The target is a ribonuclease HI family protein from a Chloroflexota bacterium.

Target sequence: MTGKRLTIRSDGASLGNPGPAAIGVVVEDESGRAVAEIWRRIGEATGNRAEYLALIAGLEQAAKFGAESVNLKLDSQLIVRQLKGEYKSRELKPLYEQALRLLKRFTFFTIEHVSSRDNRIAHALAKRALRRRY

Starting nanobody, numbered sequentially along the chain: QVQLQESGGGLVQPGGSLRLSCAASGRTFTIVQGSWFRQAPGKEREFVATANWEIGKAFYADSVQGRFTVSRDNAKNTVYLQMNSLKPEDTAVYYCAILTRTRSGITPPYWGQGTQVTVSS

Co-folded model of the target and the binder:
């Protein structure tokens, strides 16, 4: 049973800038249990694009679950600042706008920067996706 | 632990204005998001407007875009809905909801009890 309030932890990884890239996402219920894990390669991307694509995948999954609220926990300071309106980038603008469109689907949402230590599972999933086929 | 008291509803003529207030009692929190919903008799509750101050943006239902504005006053722990150019179709019970952040993190949303707005001649 998927809860009304979900937490999304996401991480993007790239072996270059740009380079082979992947995403790792954990969607957690209110008790902190993972209700979905997503990991896959995304082709060639910069680290910042991979971070956004991971976030977008998490938001899409939470929307599929019919969540009322999402709490975003990201270890990318750049993306957190951009979502808060404290930073802009022309290159990332289409992804930023896509993330905003998805956020509008939820009744409530929050955004929090977390340390890389607190984002270990999402990070490990992204790294797993980068190495699995090789 | 947080109680919401809505006020500012009432009877108003078409074209008029009202400002609804949603005052939150309690300490040691920041209002992250303030949202307004409405429910007309025999209809489902519908979204009206929200402002999320973590991203500095507000979103409005198409039917109220350009007429309604959400704001807050953190010193008074209050969220407002300014309603201009009111139409009979705006008649409903209006509910506020707020999302707060405390030292312990994000709380579940708090909902008000509703205030009646009637737009009629």
């Amino acid at each position: 049973m998927t809860g009304k309030r979900l937490t999304i932890r996401s991480d993007g990884a790239s072996l270059g800038n740009p380079g082979p890239a992947a995403i790792g996402v954990v969607v957690e219920d209110e008790s902190g249990r993972a209700v979905a894990e997503i990991w896959r390669r995304i082709g060639e991307a910069t680290g910042n694009r991979a971070e956004y694509l991971a976030l977008i995948a998490g938001l899409e999954q939470a929307a599929k679950f019919g969540a009322e609220s999402v709490n975003l926990k990201l270890d990318s300071q750049l993306i957190v600042r951009q979502l808060k309106g404290e930073y802009k980038s022309r290159e990332l603008k289409p992804l930023y706008e896509q993330a905003l469109r998805l956020l509008k689907r939820f009744t409530f949402f929050t955004i929090e920067h977390v340390s890389s230590r607190d984002n270990r599972i999402a990070h490990a999933l992204a790294k797993r996706a980068l190495r699995r086929r090789y | 632990q947080v109680q919401l008291q809505e006020s500012g509803g009432g009877l108003v003529q078409p074209g008029g204005s009202l400002r609804l207030s949603c005052a939150a009692s309690g300490r040691t929190f920041t209002i992250v998001q303030g949202s307004w919903f409405r429910q007309a008799p025999g209809k489902e509750r519908e979204f009206v407007a929200t402002a999320n101050w973590e991203i500095g943006k507000a979103f409005y239902a198409d039917s109220v875009q350009g007429r309604f504005t959400v704001s807050r006053d953190n010193a008074k722990n209050t969220v407002y809905l300014q309603m201009n150019s009111l139409k009979p179709e705006d008649t409903a019970v209006y509910y506020c909801a707020i999302l707060t952040r405390t030292r312990s993190g994000i709380t579940p949303p708090y909902w008000g009890q509703g205030t009646q707005v009637t737009v009629s001649s």

Every structure and every effect on binding described here was computed, not measured.

## Mutant 1: S35G/E54Q

Once S35G/E54Q was in the sequence, predicted affinity was far higher, and this became the working design. In CDR1, S35 had only grazed target T107 and F108, and glycine made no lasting contact. In CDR2, Q54 did what the glutamate had done, resting against target T110 and hydrogen bonding to the backbone of target I111. The contacts therefore do not explain the gain. A neutral amide may be easier to bury against a strand than a carboxylate, but neither substitution was tested alone.

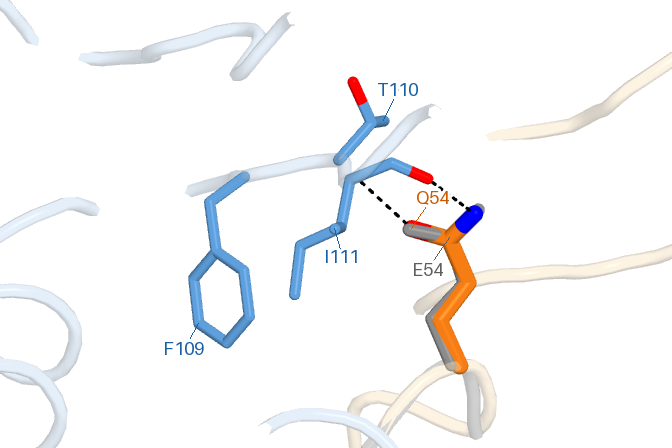
E54Q beside target F109, T110 and I111, with the old side chain gray, the new one orange and target residues blue. Throughout, dashed lines are the polar contacts of just the one model drawn; the text goes by what most predictions agree on, which may be fewer bonds.

## Mutant 2: I106P

Predicted affinity for the target improved after I106P, and the substitution was kept. This CDR3 isoleucine had leaned on target T110; proline held that contact and also reached target N71, another strand residue. Its ring restricts the backbone, so it may have steadied the loop in a shape that fits the sheet.

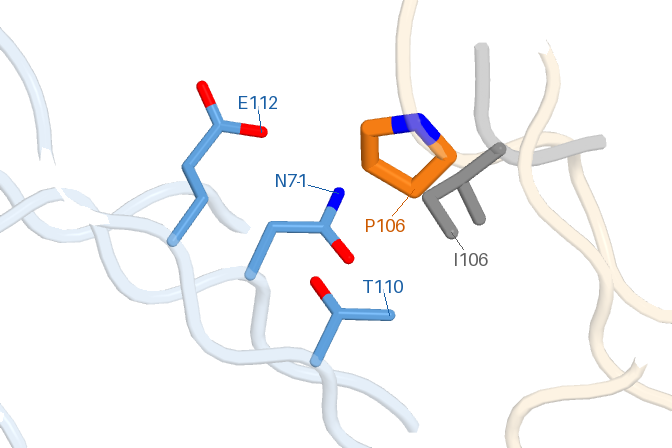
I106P with target N71, T110 and E112.

## Mutant 3: N52W

The N52W mutant was compared with the working design, predicted to bind worse, and set aside. N52 in CDR2 had both touched target F109 and hydrogen bonded to its backbone. Tryptophan lay against target F109 and K104 but gave up the bond. With these neighbors, the extra surface apparently did not repay that loss.

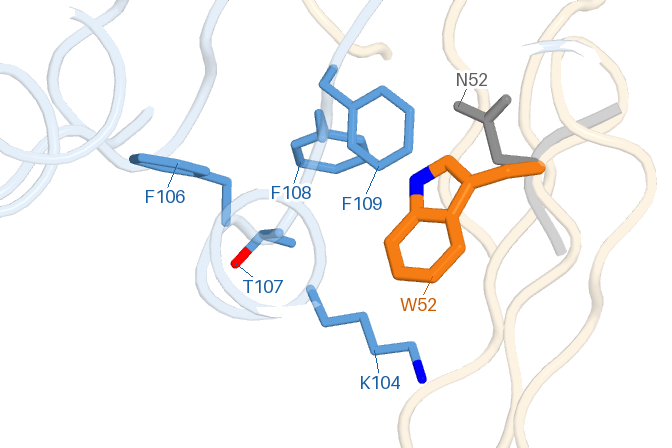
N52W with target K104, F108 and F109.

## Mutant 4: F59E

With F59E in place, modelled affinity was far lower, so the working design stood. The CDR2 phenylalanine had rested on target K104, in a helix. In the mutant the nanobody shifted, and E59 formed a salt bridge with target R5 while sitting close to the like charge of target E68. Binder P108 left target R5, and framework F37 met target F108. The altered docking and the repulsion probably outweighed the new ion pair.

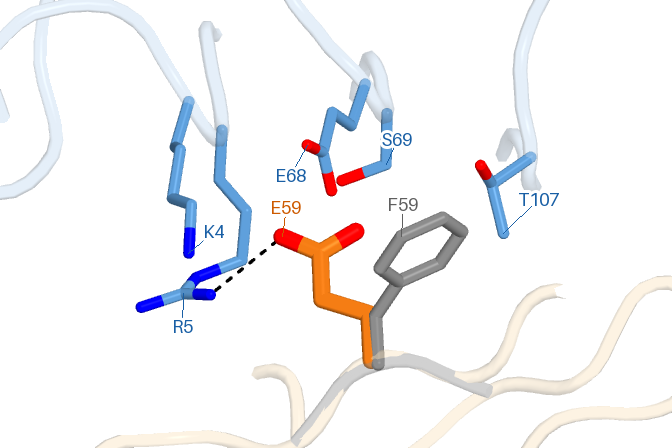
F59E near target R5 and E68, with the old binder laid onto the new pose.

## Mutant 5: G35S/N52W/K57M/F59E

Computed affinity rose after G35S/N52W/K57M/F59E, and all four entered the working design. The restored S35 made no steady contact, and binder F37 lost touch with target T107. In CDR2, M57 took over the lysine's contact with target L100, a natural partner for an uncharged, greasy chain. W52 again lay on target K104 and F109, while E59 this time settled against that same lysine and formed a salt bridge with it.

Two substitutions that had each hurt alone were thus part of an improvement. Plausibly the tryptophan covers the lysine's aliphatic stem while the glutamate pairs with its tip, and removing binder K57 takes away a nearby positive charge. This mutant cannot apportion the credit.

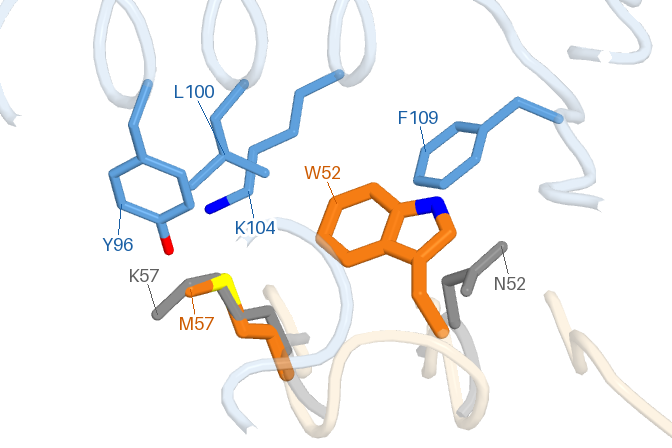
N52W and K57M with target Y96, L100, K104 and F109.

## Mutant 6: Q54F/P108E

Set against the working design, Q54F/P108E was predicted to bind far worse and was dropped. A phenyl ring cannot replace the hydrogen bond from Q54 to the backbone of target I111, and it lay on target F109 instead. Binder Q33 also lost its bond to the target F109 backbone, and binder I55 moved from target L83 to K84. In CDR3, E108 gained a salt bridge with target R5, seemingly too little to offset the loosened hold on the strand.

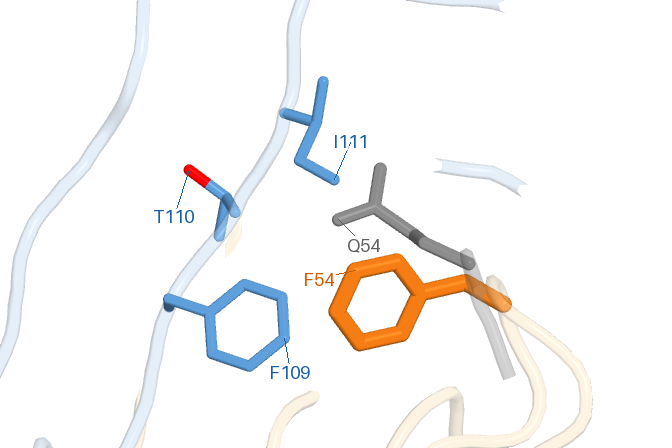
Q54F with target F109, T110 and I111.

## Mutant 7: I55R/L99A

Once I55R/L99A was introduced, expected affinity was far lower, and the pair was discarded. I55 in CDR2 had nestled against target L83 and F109, and L99 in CDR3 had covered target F108, F109 and T110. The mutant could not be placed reliably, so its contacts are unknown. Putting a charge into one hydrophobic contact and trimming another could each have been costly.

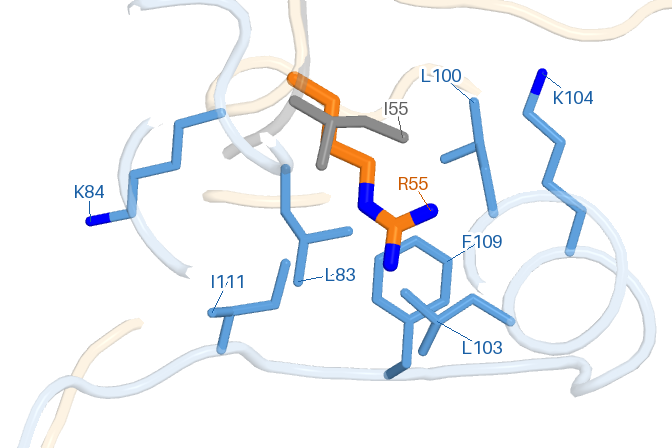
I55R overlaid on the earlier design's pose, near target L83, K84 and F109.

## Mutant 8: I55D/P106K/P108N/P109R

Predicted affinity fell steeply after I55D/P106K/P108N/P109R, and none was retained. No convincing complex emerged. Aspartate brought a charge to the nonpolar site of I55, while CDR3 lost three prolines: P106 from target N71 and T110, P108 from target R5, and P109 from target F108. The loop may have lost both its fit and its stiffness.

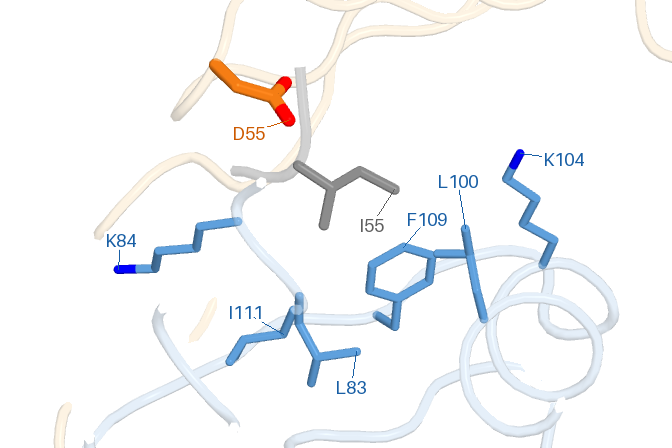
I55D superposed on the earlier design's pose, with target L83, F109 and I111.

## Mutant 9: V32I/I55S/L99I/P106V

The V32I/I55S/L99I/P106V mutant was judged far worse than the working design in predicted binding and was left behind. Its position on the target was uncertain. V32 in CDR1 had only brushed target T110, whereas the other three residues had made firm contacts. Serine removes much of the hydrophobic bulk at 55, isoleucine moves the branch at 99 toward the backbone, and valine releases the proline constraint at 106. Any of these might have contributed.

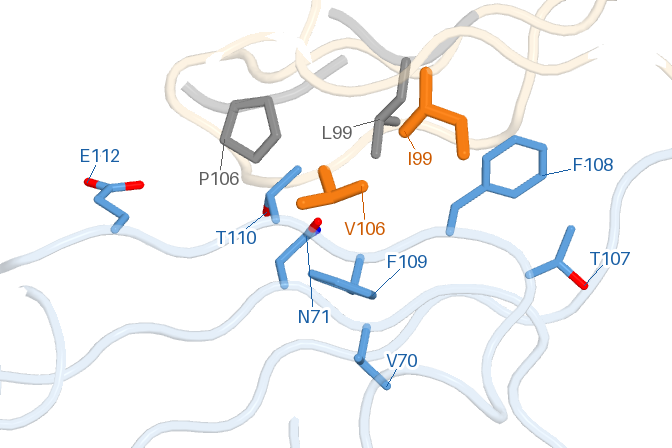
L99I and P106V laid onto the earlier design's pose, with target N71, F108, F109 and T110.

## Mutant 10: Q54K/L99I

With Q54K/L99I in the sequence, computed affinity was much lower, and the working design was unchanged. Again there was no trustworthy docking to inspect. Lysine replaced the amide that had bonded to target I111 with a longer, charged chain. L99I kept the hydrophobicity but changed the shape offered to target F108 through T110. Their effects could not be separated.

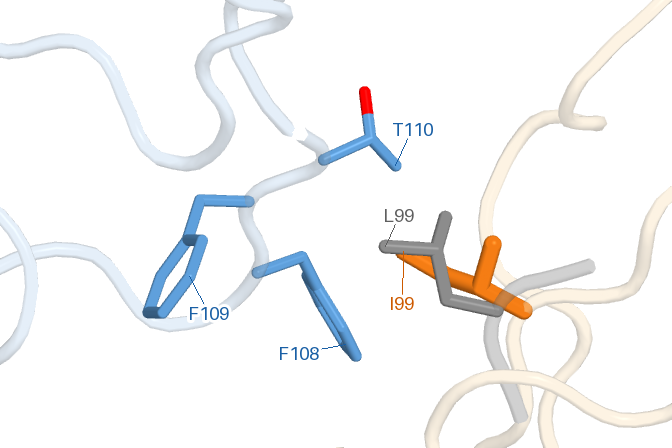
L99I with target F108, F109 and T110.

## Mutant 11: Q54N

Modelled affinity was sharply reduced after Q54N, so glutamine stayed. Asparagine carries the same amide on a chain one methylene shorter, and it bonded to the backbone of target F109 rather than I111. Binder P106 lost target N71, while binder I55 picked up target K84. Reach appears to matter here, since the right functional group alone was not enough.

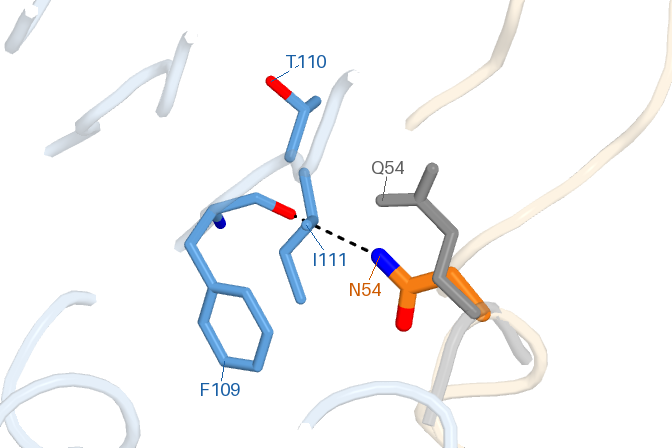
Q54N beside target F109, T110 and I111.

## Mutant 12: W52N

The W52N reversion was weighed against the working design, predicted to bind worse, and not adopted. Asparagine recovered its hydrogen bond to the target F109 backbone but left target K104, and binder M57 moved from target L100 to K104 and F109. This reversed the preference seen in mutant 3. Tryptophan seems to pay only in suitable company, most likely that of M57 and E59.

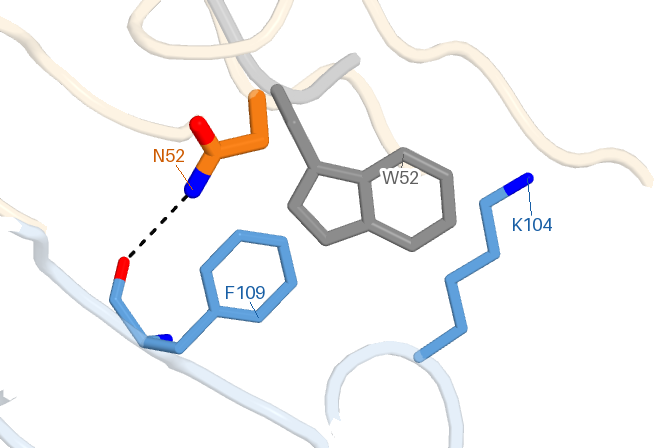
W52N with target K104 and F109.

## Mutant 13: I55F/P108E

Once I55F/P108E was present, predicted affinity was far lower, and neither was carried forward. F55 stayed on target F109 but exchanged target L83 for K84 and I111. Its binder neighbor Q54 lost both its contact and its hydrogen bond with target I111, as though the larger ring had crowded it out, and binder L99 came off target F109. E108 again paired with target R5 without rescuing the mutant.

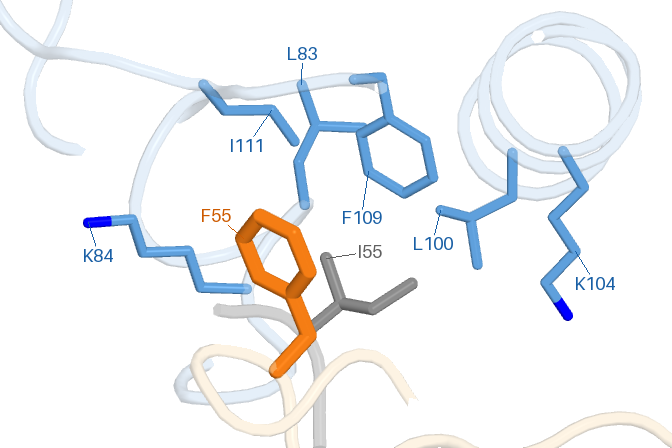
I55F among target L83, K84, F109 and I111.

## Mutant 14: Q54D

Expected affinity dropped a long way after Q54D, which was rejected. Aspartate still hydrogen bonded to the backbone of target I111 but no longer packed against that residue, and binder I55 lost target L83. Keeping the bond was evidently insufficient. A short, charged side chain probably fits less snugly and costs more to strip of water.

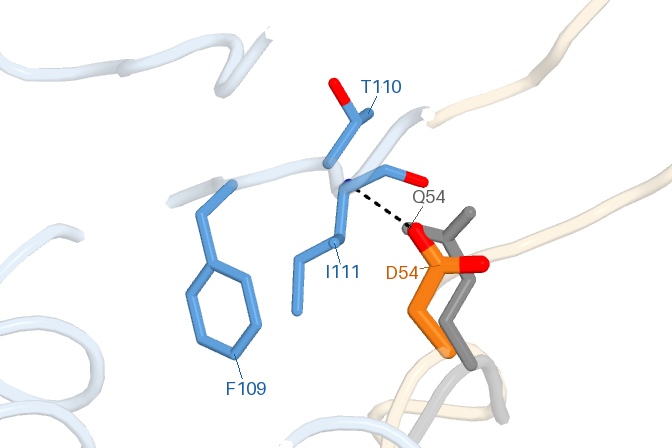
Q54D next to target F109, T110 and I111.

## Mutant 15: I55M/E59L

Compared with the working design, I55M/E59L had far worse predicted binding and went no further. It yielded no dependable arrangement on the target. Leucine cannot make the salt bridge that E59 had made with target K104, and flexible methionine may fit target L83 and F109 less well than compact isoleucine. Either could have been responsible.

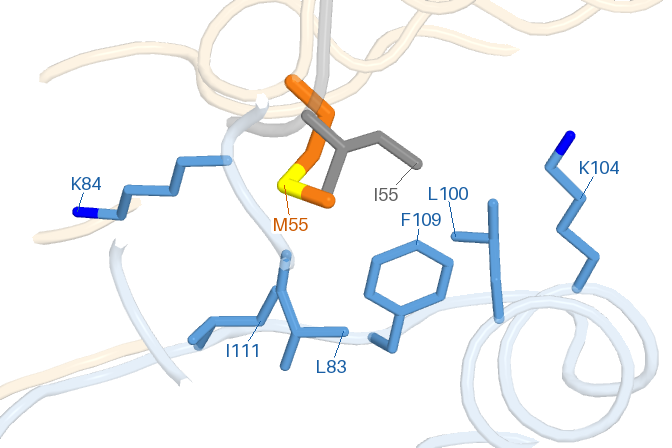
I55M placed on the earlier design's pose, near target L83, L100 and F109.

## Mutant 16: L99F/P109N

With L99F/P109N installed, modelled affinity was much lower, and the working design remained. Leucine had spanned target F108, F109 and T110, but phenylalanine touched only the first. N109 still met target F108, though a polar amide is probably a poorer partner for that ring than proline. Binder P108 also lost target R5, suggesting that CDR3 sat less closely on the sheet.

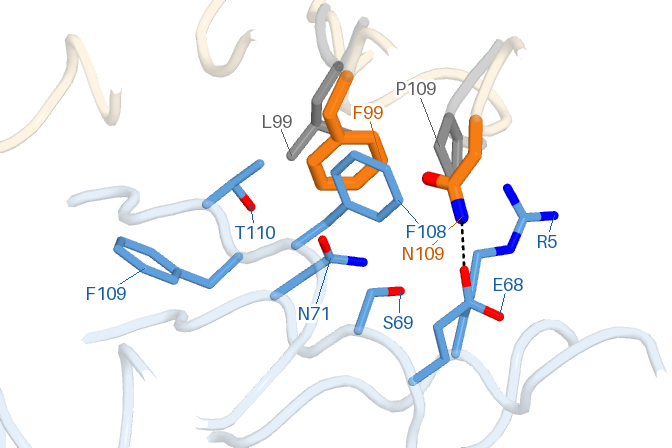
L99F and P109N with target R5, F108, F109 and T110.

## Mutant 17: M57L/P106V/T107K/P108S

Computed affinity was greatly reduced after M57L/P106V/T107K/P108S, and the set was dropped. L57 preserved the contact with target L100. In CDR3, V106 kept target T110 but lost target N71, and L99 slipped off target F109. S108 hydrogen bonded to target R5, which binder K107 skimmed where threonine had made no stable contact. Removing two prolines may have loosened the loop more than a new hydrogen bond could repay.

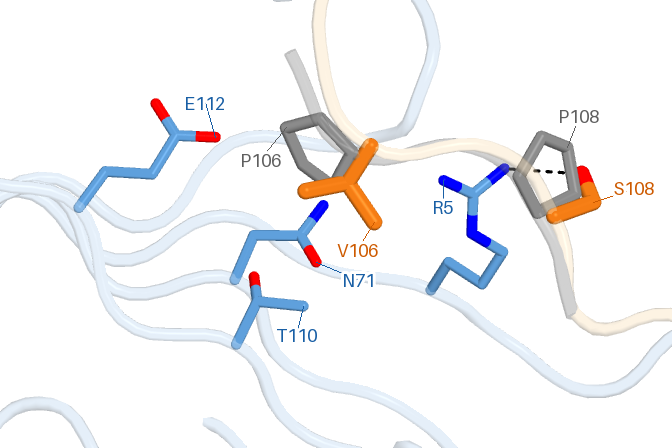
P106V and P108S with target R5, N71 and T110.

## Mutant 18: V32L/A97R/R101Y/P108F

The V32L/A97R/R101Y/P108F mutant was predicted to bind far worse than the working design and was not kept. L32, like valine, hardly reached target T110. In CDR3, R97 stayed on target F108 and added a salt bridge to target E68. The new binder F108 lay against target R5, S69 and F108, with a backbone hydrogen bond to the arginine.

Against those gains, Y101 replaced the salt bridge to target E112 with a hydrogen bond. Binder Q33 lost its bond to target F109, binder L99 left that residue too, and binder Q54 stopped packing against target I111. The added bulk may have made peripheral contacts at the expense of central ones.

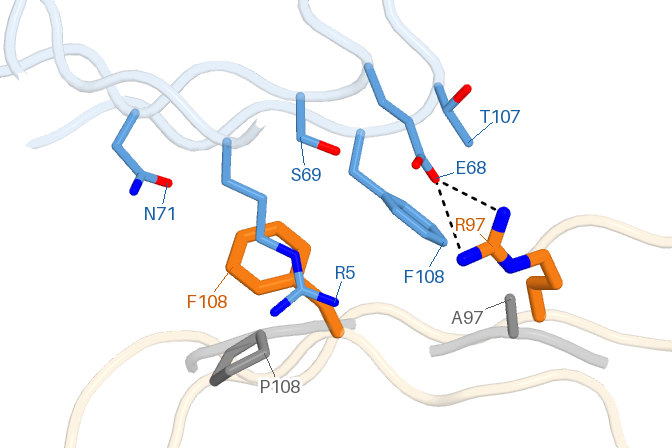
P108F and A97R with target R5, E68, S69 and F108.

## The final design

The best design was mutant 5, which carried N52W/E54Q/K57M/F59E/I106P relative to the start. Its interface was modelled with confidence, and its predicted binding was far better than that of the starting nanobody.

Final sequence: QVQLQESGGGLVQPGGSLRLSCAASGRTFTIVQGSWFRQAPGKEREFVATAWWQIGMAEYADSVQGRFTVSRDNAKNTVYLQMNSLKPEDTAVYYCAILTRTRSGPTPPYWGQGTQVTVSS

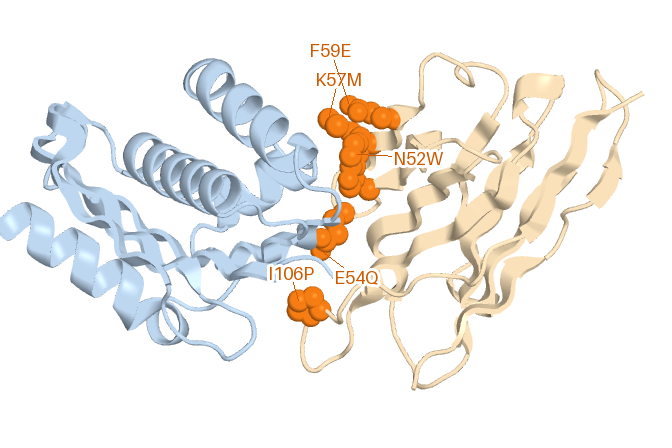
The whole final complex, with the target pale blue, the binder pale orange and side chains that differ from the start as orange spheres.

## What this target wants

The predictions favor a binder that grips the target strand from F108 to E112 with backbone-directed hydrogen bonds and close nonpolar packing. Binder Q33, never varied, bonded to target T107 and F109, and binder Q54 to target I111. Position 54 appears to need a neutral amide of glutamine's length. Binder A97, L99, P109 and W111 gathered around target F108, and binder R101 paired with target E112. Proline was preferred to isoleucine at binder position 106.

Toward the target's helices, the predictions favor a compact hydrophobe at binder position 55, against target L83 and F109, with W52, M57 and E59 acting as a set around target L100 and K104. Every mutant that altered binder I55, L99 or P108 fared far worse, although each carried other substitutions too.

The changes to avoid are shortening or charging the side chain at 54, putting charge or extra bulk into the hydrophobic contacts, and stripping prolines from CDR3. No mutant that gained a salt bridge to target R5 or E68 improved predicted binding.